The binder covers a patch of beta strands and adjoining loops on the putative 60S ribosomal protein L33-B from Agaricomycotina. Part of this surface is rich in valine, methionine and aromatic side chains, while another part, which includes the N-terminal segment, is more polar and charged. The binder is an antibody Fv with a heavy and a light chain.

Target sequence: MASRLYIKGRILGHKRGKRNSRPNQSLLQIEGVDNKEAAGHYLGKRVAYVYKAKREINGSRVRVIWGRISRSHGNSGAVKSKFRTNLPAKTFGASCRIMLFPSNI

Starting design: VH: EVQLVQSGAEVKKPGESLKISCKGSGYSFTILFIGWVRQMPGKGLEWMGIIELDFSETRYSPSFQGQVTISADKSITTAYLQWSSLKASDTAMYYCAREDLFITGDAYDLWGQGTLVTVSS VL: DIVMTQTPLSSPVTLGQPASISCRSSQSLKDYFGDNYLSWLQQRPGQPPRLLIYEASNRASGVPDRFSGSGAGTDFTLKISRVEAEDVGVYYCMQTRQAPPTFGGGTKVEIK

In silico complex, binder last:
């Protein structure tokens, strides 16, 4: 039984909505998830993208952009996610963290 | 300056309860994960469990499941380790530490000063 | 649980000479993406543990460059290129690949 508080993911790409006012969606690969059924376990989970900013706030340059996994994508385990703000343009291949808590959405 | 400050040393008798604390100060992160580590006299380190302070999500080592309770009060950025009935074998140094999931890959990058618990007749 | 086996148990070293500490895990510490979840801690006498190395080879902030970590998978090494008096203490490897996190038994570094 896994007792980790998060699982690692990787940003596979970004999709822009057809209307420019909509937030971009990000495709994620989740560690060890290789099929649609397994990907379904993560629907609704919070996702953190962590980056280092230039300026310190409260003694830290570390910043987090929060998102949620919205739906599965295809049959190979990829998922779509929506972030509260657009991710930086250079995030292709970057790591993210999927929080495993709370256990139920 | 970010610190973890633990409550002071305790001298107890078998059968007594105890709750020790670990307070974070300096507020350097958006999420705080606090692990508890035991070090018996002259021995190595043993992981006891971890808590995430906002949701109080906890995980225990199988060796400590049912033996201790880990809890938190997020309003004061404090984690607790608690025994309902102490045993002489609980005599040890207890450390809290922050698990950094974002920068150092789950490493424990900040440690409290330790709380010595002595349980004797 | 992943068992962490650390050698030697004790490493007496002459000031200015190198020290090398080995850590082996019972299972690979590499994640799906290739990162190694192995850290090294230093515990000086009477002090709490201090992070030296994370993800097998990255020095933590404020750690002198005489400390280096290497290895992958199941075999890891901490090296101190030139031991100083302040390096006396017990060194632990720690895995965070799989719950519960586990520690090596420790290696005492001392000046002979």
């Amino acid at each position: 039984m896994a007792s980790r508080l998060y699982i690692k993911g990787r940003i596979l790409g970004h999709k822009r909505g057809k209307r420019n006012s909509r937030p971009n969606q990000s495709l994620l690969q989740i560690e060890g998830v290789d099929n649609k059924e397994a990907a379904g376990h993560y629907l609704g989970k919070r996702v953190a993208y962590v980056y280092k900013a230039k300026r310190e706030i409260n003694g830290s340059r570390v910043r987090v952009i929060w998102g949620r996994i919205s739906r599965s994508h295809g049959n190979s385990g990829a998922v779509k996610s929506k972030f509260r703000t657009n991710l930086p343009a250079k995030t292709f291949g970057a790591s993210c963290r999927i929080m495993l808590f709370p256990s139920n959405i | 300056e970010v610190q973890l400050v633990q409550s002071g040393a305790e001298v107890k008798k078998p059968g007594e309860s105890l709750k020790i604390s670990c307070k974070g100060s300096g507020y350097s992160f958006t999420i705080l994960f606090i692990g508890w580590v035991r070090q018996m006299p002259g021995k190595g380190l043993e992981w006891m469990g971890i808590i995430e302070l906002d949701f109080s999500e906890t995980r225990y080592s199988p060796s400590f499941q049912g033996q201790v309770t880990i809890s938190a009060d997020k309003s004061i950025t404090t984690a607790y380790l608690q025994w309902s009935s102490l045993k002489a074998s609980d005599t040890a140094m207890y450390y809290c530490a922050r698990e950094d999931l974002f920068i150092t890959g789950d490493a424990y990058d900040l440690w409290g000063q330790g709380t010595l618990v002595t349980v004797s007749s | 649980d992943i068992v962490m086996t650390q050698t030697p148990l004790s490493s007496p070293v002459t000031l200015g000479q190198p020290a090398s500490i080995s850590c082996r895990s019972s299972q690979s510490l590499k994640d799906y993406f290739g990162d190694n979840y192995l850290s090294w801690l230093q515990q000086r006498p009477g002090q709490p543990p201090r992070l030296l190395i994370y993800e097998a080879s990255n020095r933590a902030s404020g750690v002198p460059d005489r400390f280096s970590g290497s290895g992958a998978g199941t075999d890891f090494t901490l090296k101190i290129s030139r031991v100083e008096a302040e390096d006396v203490g017990v060194y632990y490897c720690m895995q965070t690949r799989q719950a519960p996190p586990t520690f090596g038994g420790g290696t005492k570094v001392e000046i002979k």

Residues are numbered sequentially along each chain, not by an antibody scheme. All structures here are computed, as is every verdict on whether binding rises, falls or holds; nothing is measured. Each design is made from the best one so far, called the parent.

## Design 1: light F33->H

Light F33, in CDR-L1, lies against target K8, G9, R10, Q29 and E31. From what the model says, light F33->H likely diminishes binding by a wide margin, and the parent stays.

The variant has no reliable predicted pose, so its contacts are unknown. Histidine keeps a flat ring but is smaller and more polar, and may cover the strand and its long side chains less well.

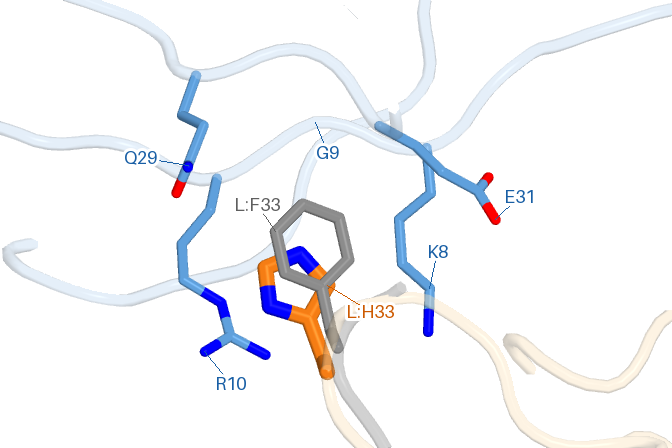
Light F33->H is laid onto the parent's pose, with the old side chain in gray, the new one in orange, and target K8, G9, R10, Q29 and E31 in blue. Dashes in these pictures mark polar contacts in a single prediction; the text goes by what most predictions agree on, which may be fewer bonds.

## Design 2: light Y32->F + light R97->L

Light Y32, in CDR-L1, rests on target E31 and G32. Light R97, in CDR-L3, forms a salt bridge with target E31 but also sits near the like charge of target R4. As a result of light Y32->F + light R97->L, much of the predicted affinity is lost, and neither substitution is kept.

The model cannot place this binder with confidence. A hydroxyl and a positive charge disappear together, so although the missing salt bridge is a plausible cause, the effects cannot be separated.

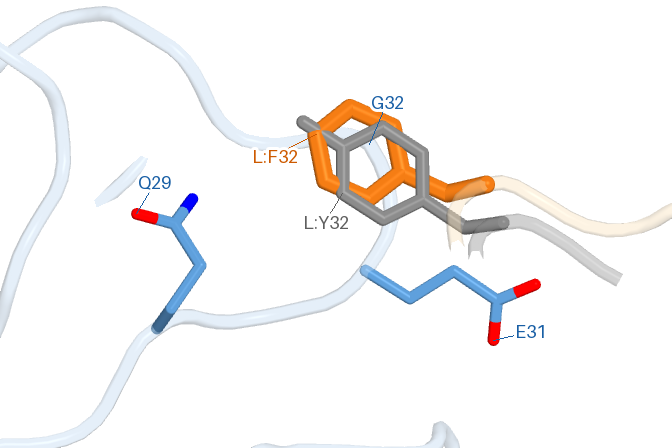
Light Y32->F is shown beside target Q29, E31 and G32.

## Design 3: heavy R59->M

Heavy R59, in CDR-H2, hydrogen-bonds to the backbone of target S3 and leans on target S3 and L5. If the binder takes on heavy R59->M, its engagement with the target is predicted to be severely impaired. The arginine stays.

No dependable pose emerges. Methionine is long and flexible but its side chain donates no hydrogen bond, which suggests that the polar tip of arginine helps hold the target's N-terminal segment.

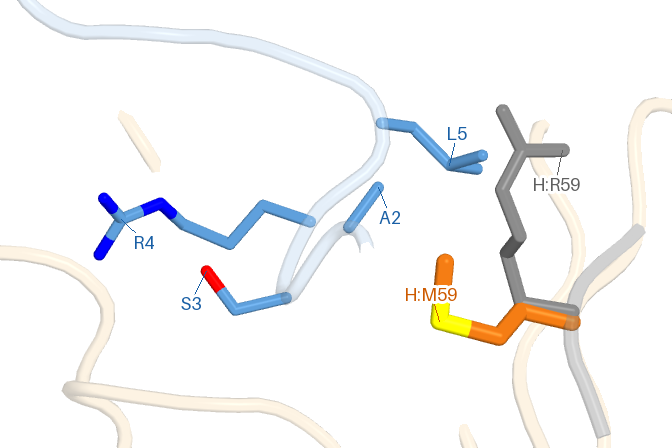
Heavy R59->M is shown with target A2, S3, R4 and L5.

## Design 4: light R97->Y

Light R97, paired with target E31 and close to target R4, now changes alone. Scoring light R97->Y suggests far poorer predicted binding, so the parent is unchanged.

The modelled placement is too uncertain to read. A neutral tyrosine removes both the repulsion and the salt bridge, and the bridge appears to matter more.

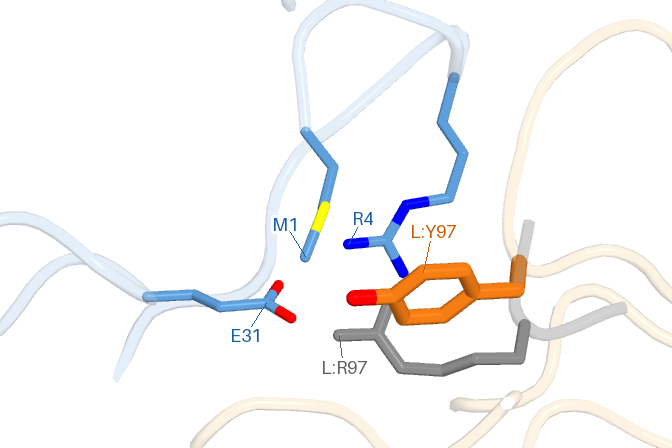
Light R97->Y is shown near target M1, R4 and E31.

## Design 5: light D31->V

Light D31, in CDR-L1, also has mixed neighbours: it forms a salt bridge with target K8 and lies near the negative target E31. The light D31->V variant is one to drop, as it is predicted to bind much worse.

Again there is no trustworthy structure. A branched, nonpolar valine probably sits poorly among these charges, and it might also alter the loop's shape.

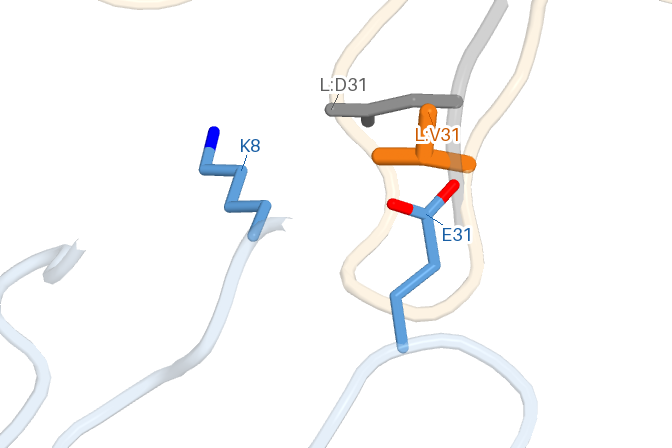
Light D31->V is shown with target K8 and E31.

## Design 6: heavy E52->F + light A99->D

Heavy E52, in CDR-H2, touches target F101, and light A99, in CDR-L3, touches target S3. A change is made to the binder: heavy E52->F + light A99->D. The predicted outcome for binding is an improvement, and this design becomes the parent.

Heavy F52 meets target W66, M99 and F101, while light D99 lies against target R4 and forms a salt bridge with it. Elsewhere, heavy F55 trades target P102 for W66, heavy E99 settles against target Y6, and heavy D106 pairs with target R97. Light R97 is no longer close to target R4.

Both substitutions make chemical sense, with a ring replacing a charge on a hydrophobic patch and an acid facing an arginine. Because they arrive together, neither can claim the gain alone.

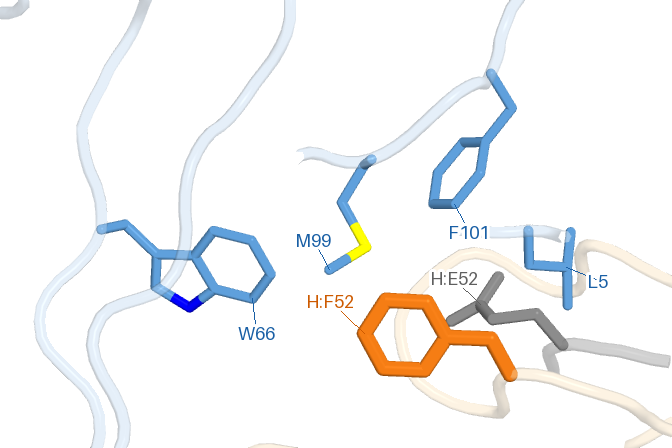
Heavy E52->F is shown among target L5, W66, M99 and F101.

## Design 7: heavy E99->G

Heavy E99, in CDR-H3, both touches and hydrogen-bonds to target Y6. According to the model, heavy E99->G likely weakens binding greatly, and it is not carried forward.

The prediction settles on no convincing pose. Glycine removes the side chain that meets the tyrosine and makes the backbone more flexible, and either effect could be responsible.

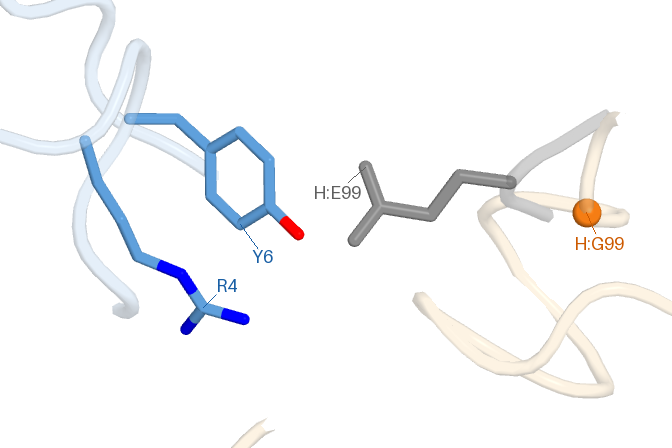
Heavy E99->G is laid onto the parent's pose beside target R4 and Y6.

## Design 8: heavy F52->V

The recently introduced heavy F52 spans target W66, M99 and F101. With heavy F52->V, computed affinity toward the target falls steeply, so phenylalanine remains.

Valine's contacts cannot be assigned reliably. Being hydrophobic does not seem to be enough here, and the position probably needs the reach and broad face of the ring.

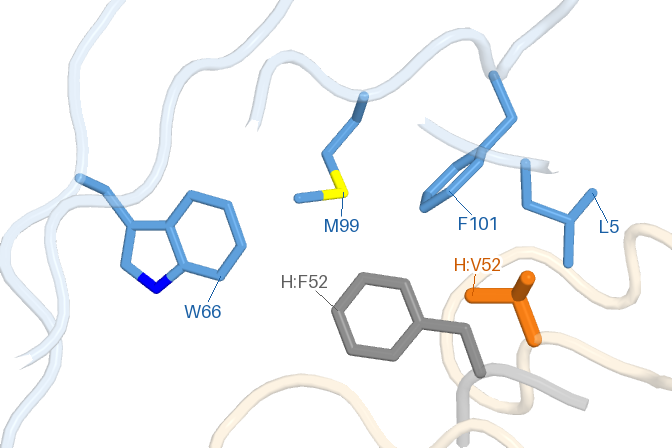
Heavy F52->V is shown with target L5, W66, M99 and F101.

## Design 9: light Y32->S

Light Y32 lies over the target loop at E31 and G32. If the binder takes on light Y32->S, its engagement with the target is expected to be enhanced. This design is the new parent.

Light S32 hydrogen-bonds through its backbone to target E31 and also bonds to the backbone of target G32. Light D31 comes into contact with target E31, while heavy F102 loses touch with target Y51. The smaller residue likely lets the loops approach closely enough to exchange bulk for hydrogen bonds.

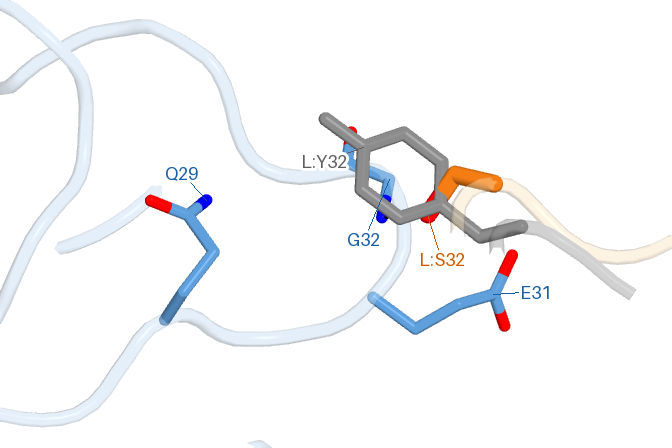
Light Y32->S is shown next to target Q29, E31 and G32.

## Design 10: heavy S28->G + light F33->Q

Heavy S28, in CDR-H1, only grazes target N58 and S60, whereas light F33 covers target K8, G9, R10, Q29 and E31. Scoring heavy S28->G + light F33->Q suggests poorer binding in the model, and the pair is set aside.

The binder shifts on the target. Heavy G28 makes a backbone-to-backbone hydrogen bond with target N58, but light Q33 reaches only target K8 and E31. Heavy I31 gives up target V64 and W66, which heavy F29 and L32 now touch, and heavy F33 loses target Y6 while gaining F101. Losing the light-chain phenyl ring is a reasonable explanation that agrees with design 1, though the glycine may contribute.

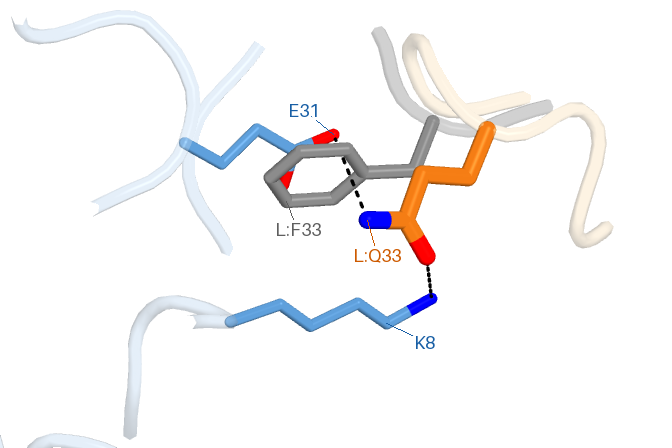
Light F33->Q is shown with target K8 and E31, with the parent laid onto the new pose.

## Design 11: heavy E99->F

Heavy E99, the hydrogen-bond partner of target Y6, is now replaced by a large aromatic residue. The heavy E99->F variant is dropped, since its computed binding is far worse.

Heavy F99 touches target L5 instead of Y6. Heavy F33 also loses target Y6, heavy I31 loses target V64, and the bridge from light D99 to target R4 breaks. With both glycine and phenylalanine faring badly, the position likely depends on glutamate's polar contact with the tyrosine.

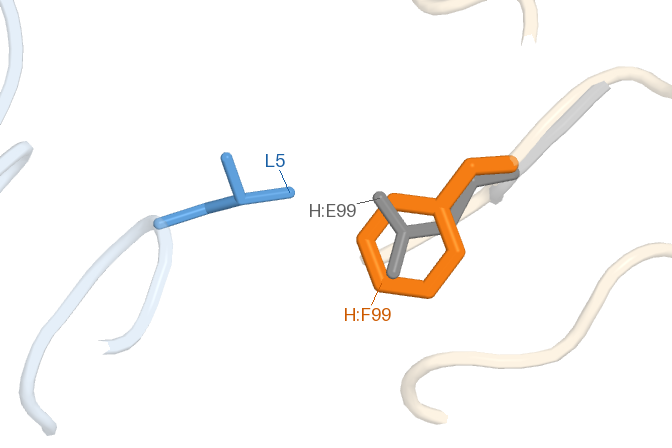
Heavy E99->F is shown beside target L5, with the parent laid onto the new pose.

## Design 12: light R97->Y

In the current parent, light R97 still forms its salt bridge with target E31. The change from design 4 is made again: light R97->Y. The predicted outcome for binding is a large decline, and arginine is retained.

This time the contacts can be read. Light Y97 hydrogen-bonds through its backbone to target R4, but the salt bridge is gone, as is the backbone bond from light S32 to target E31. Light D99 gains contact with target S3 and loses its bridge to target R4. The arginine seems to support a wider polar network.

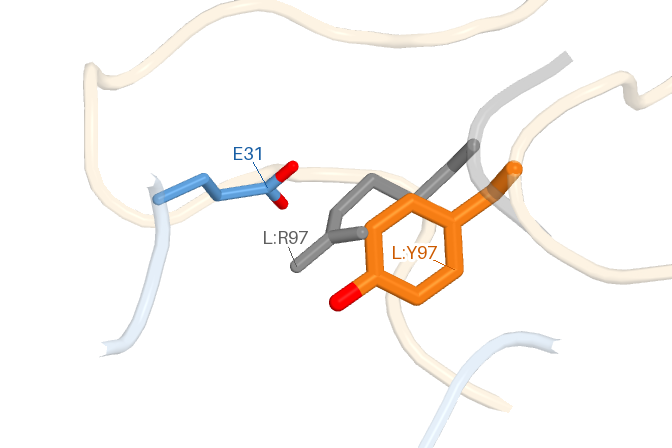
Light R97->Y is shown with target E31.

## Design 13: heavy E57->A + heavy F102->L

Heavy E57, in CDR-H2, rests on target F101, and heavy F102, in CDR-H3, on target V50 and R97. From what the model says, heavy E57->A + heavy F102->L likely has little effect on binding. The parent stays.

Heavy A57 still touches target F101, and heavy L102 meets target V50, Y51 and K52. Both positions appear tolerant, although opposing effects could cancel. The bridge from light D99 to target R4 is lost here too, so it may not be essential.

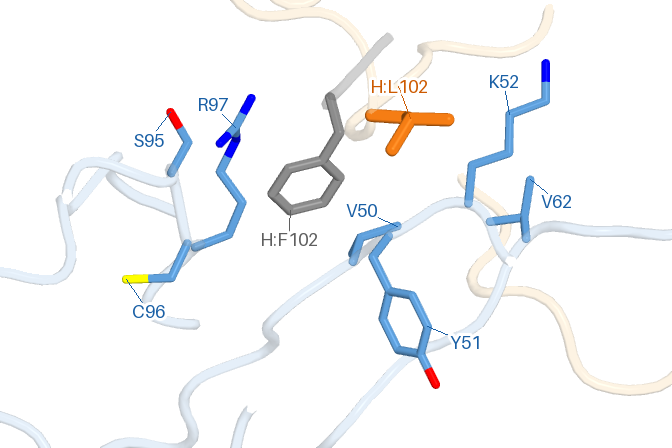
Heavy F102->L is shown among target V50, Y51, K52, V62 and R97.

## Design 14: heavy I31->F

Heavy I31, in CDR-H1, sits on target V50, V64 and W66. As a result of heavy I31->F, predicted affinity is gained, and this design becomes the parent.

Heavy F31 keeps those contacts and extends to target A48, R97 and M99, the last of which heavy F52 gives up. Target K8 leaves light D31 and F33 and pairs with heavy D106. Heavy F102 regains target Y51, and light S32 adds a hydrogen bond to target E31. The larger ring probably fills the hydrophobic face of the strands more completely.

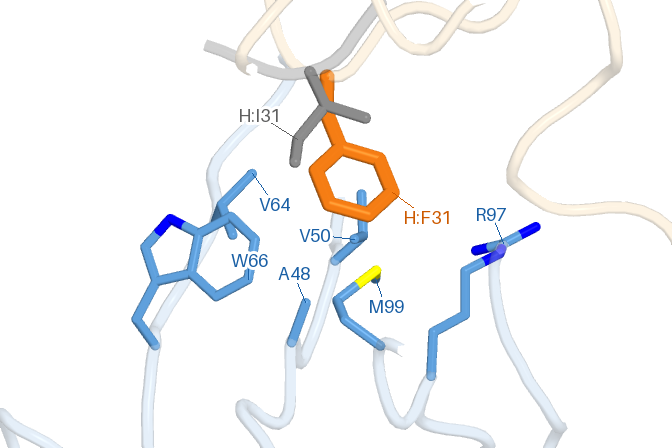
Heavy I31->F is shown with target A48, V50, V64, W66, R97 and M99.

## Design 15: heavy L101->I

Heavy L101, in CDR-H3, touches target V50 and hydrogen-bonds through its backbone to target R97. Scoring heavy L101->I suggests that predicted binding is essentially unchanged, so leucine stays.

Heavy I101 keeps both interactions and also reaches target V62, while light F33 regains target K8. The swap is probably tolerated because the side chains are similarly hydrophobic and the hydrogen bond belongs to the backbone.

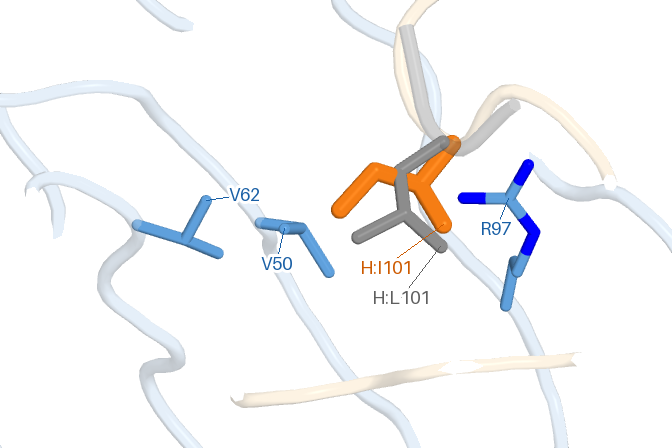
Heavy L101->I is shown with target V50, V62 and R97.

## What this target wants

The best design overall is design 14, which carries heavy I31->F + heavy E52->F + light Y32->S + light A99->D. It is predicted to bind far better than the start, and its interface is modelled with confidence.

Final design: VH: EVQLVQSGAEVKKPGESLKISCKGSGYSFTFLFIGWVRQMPGKGLEWMGIIFLDFSETRYSPSFQGQVTISADKSITTAYLQWSSLKASDTAMYYCAREDLFITGDAYDLWGQGTLVTVSS VL: DIVMTQTPLSSPVTLGQPASISCRSSQSLKDSFGDNYLSWLQQRPGQPPRLLIYEASNRASGVPDRFSGSGAGTDFTLKISRVEAEDVGVYYCMQTRQDPPTFGGGTKVEIK

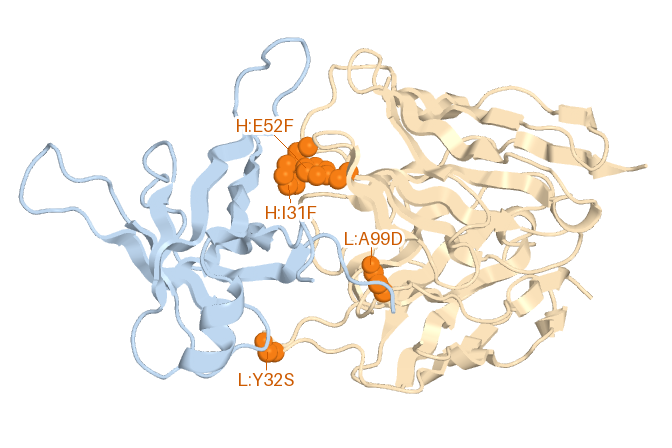
The final complex is shown with the target in pale blue, the binder in pale orange, and the side chains that differ from the start as orange spheres.

On the hydrophobic surface around target V50, V64, W66, M99 and F101, the predictions favor broad aromatic side chains, with phenylalanine at heavy 31 and 52 alongside heavy F55. Heavy 101 accepts leucine or isoleucine, and heavy 57 and 102 appear to allow some variation, at least when changed together.

On the polar surface, they favor specific partners: heavy R59 for the backbone of target S3, heavy E99 for target Y6, and light R97 for target E31. CDR-L1 does best with aspartate at light 31, a small hydrogen-bonding serine at light 32, and phenylalanine at light 33. The acidic heavy D106 and light D99 complement target R4, though neither is tested alone.

The predictions argue against shrinking heavy F52, making light F33 polar, or replacing the charges at heavy 59, heavy 99, light 31 and light 97 with hydrophobic side chains, even where that would remove a nearby repulsion.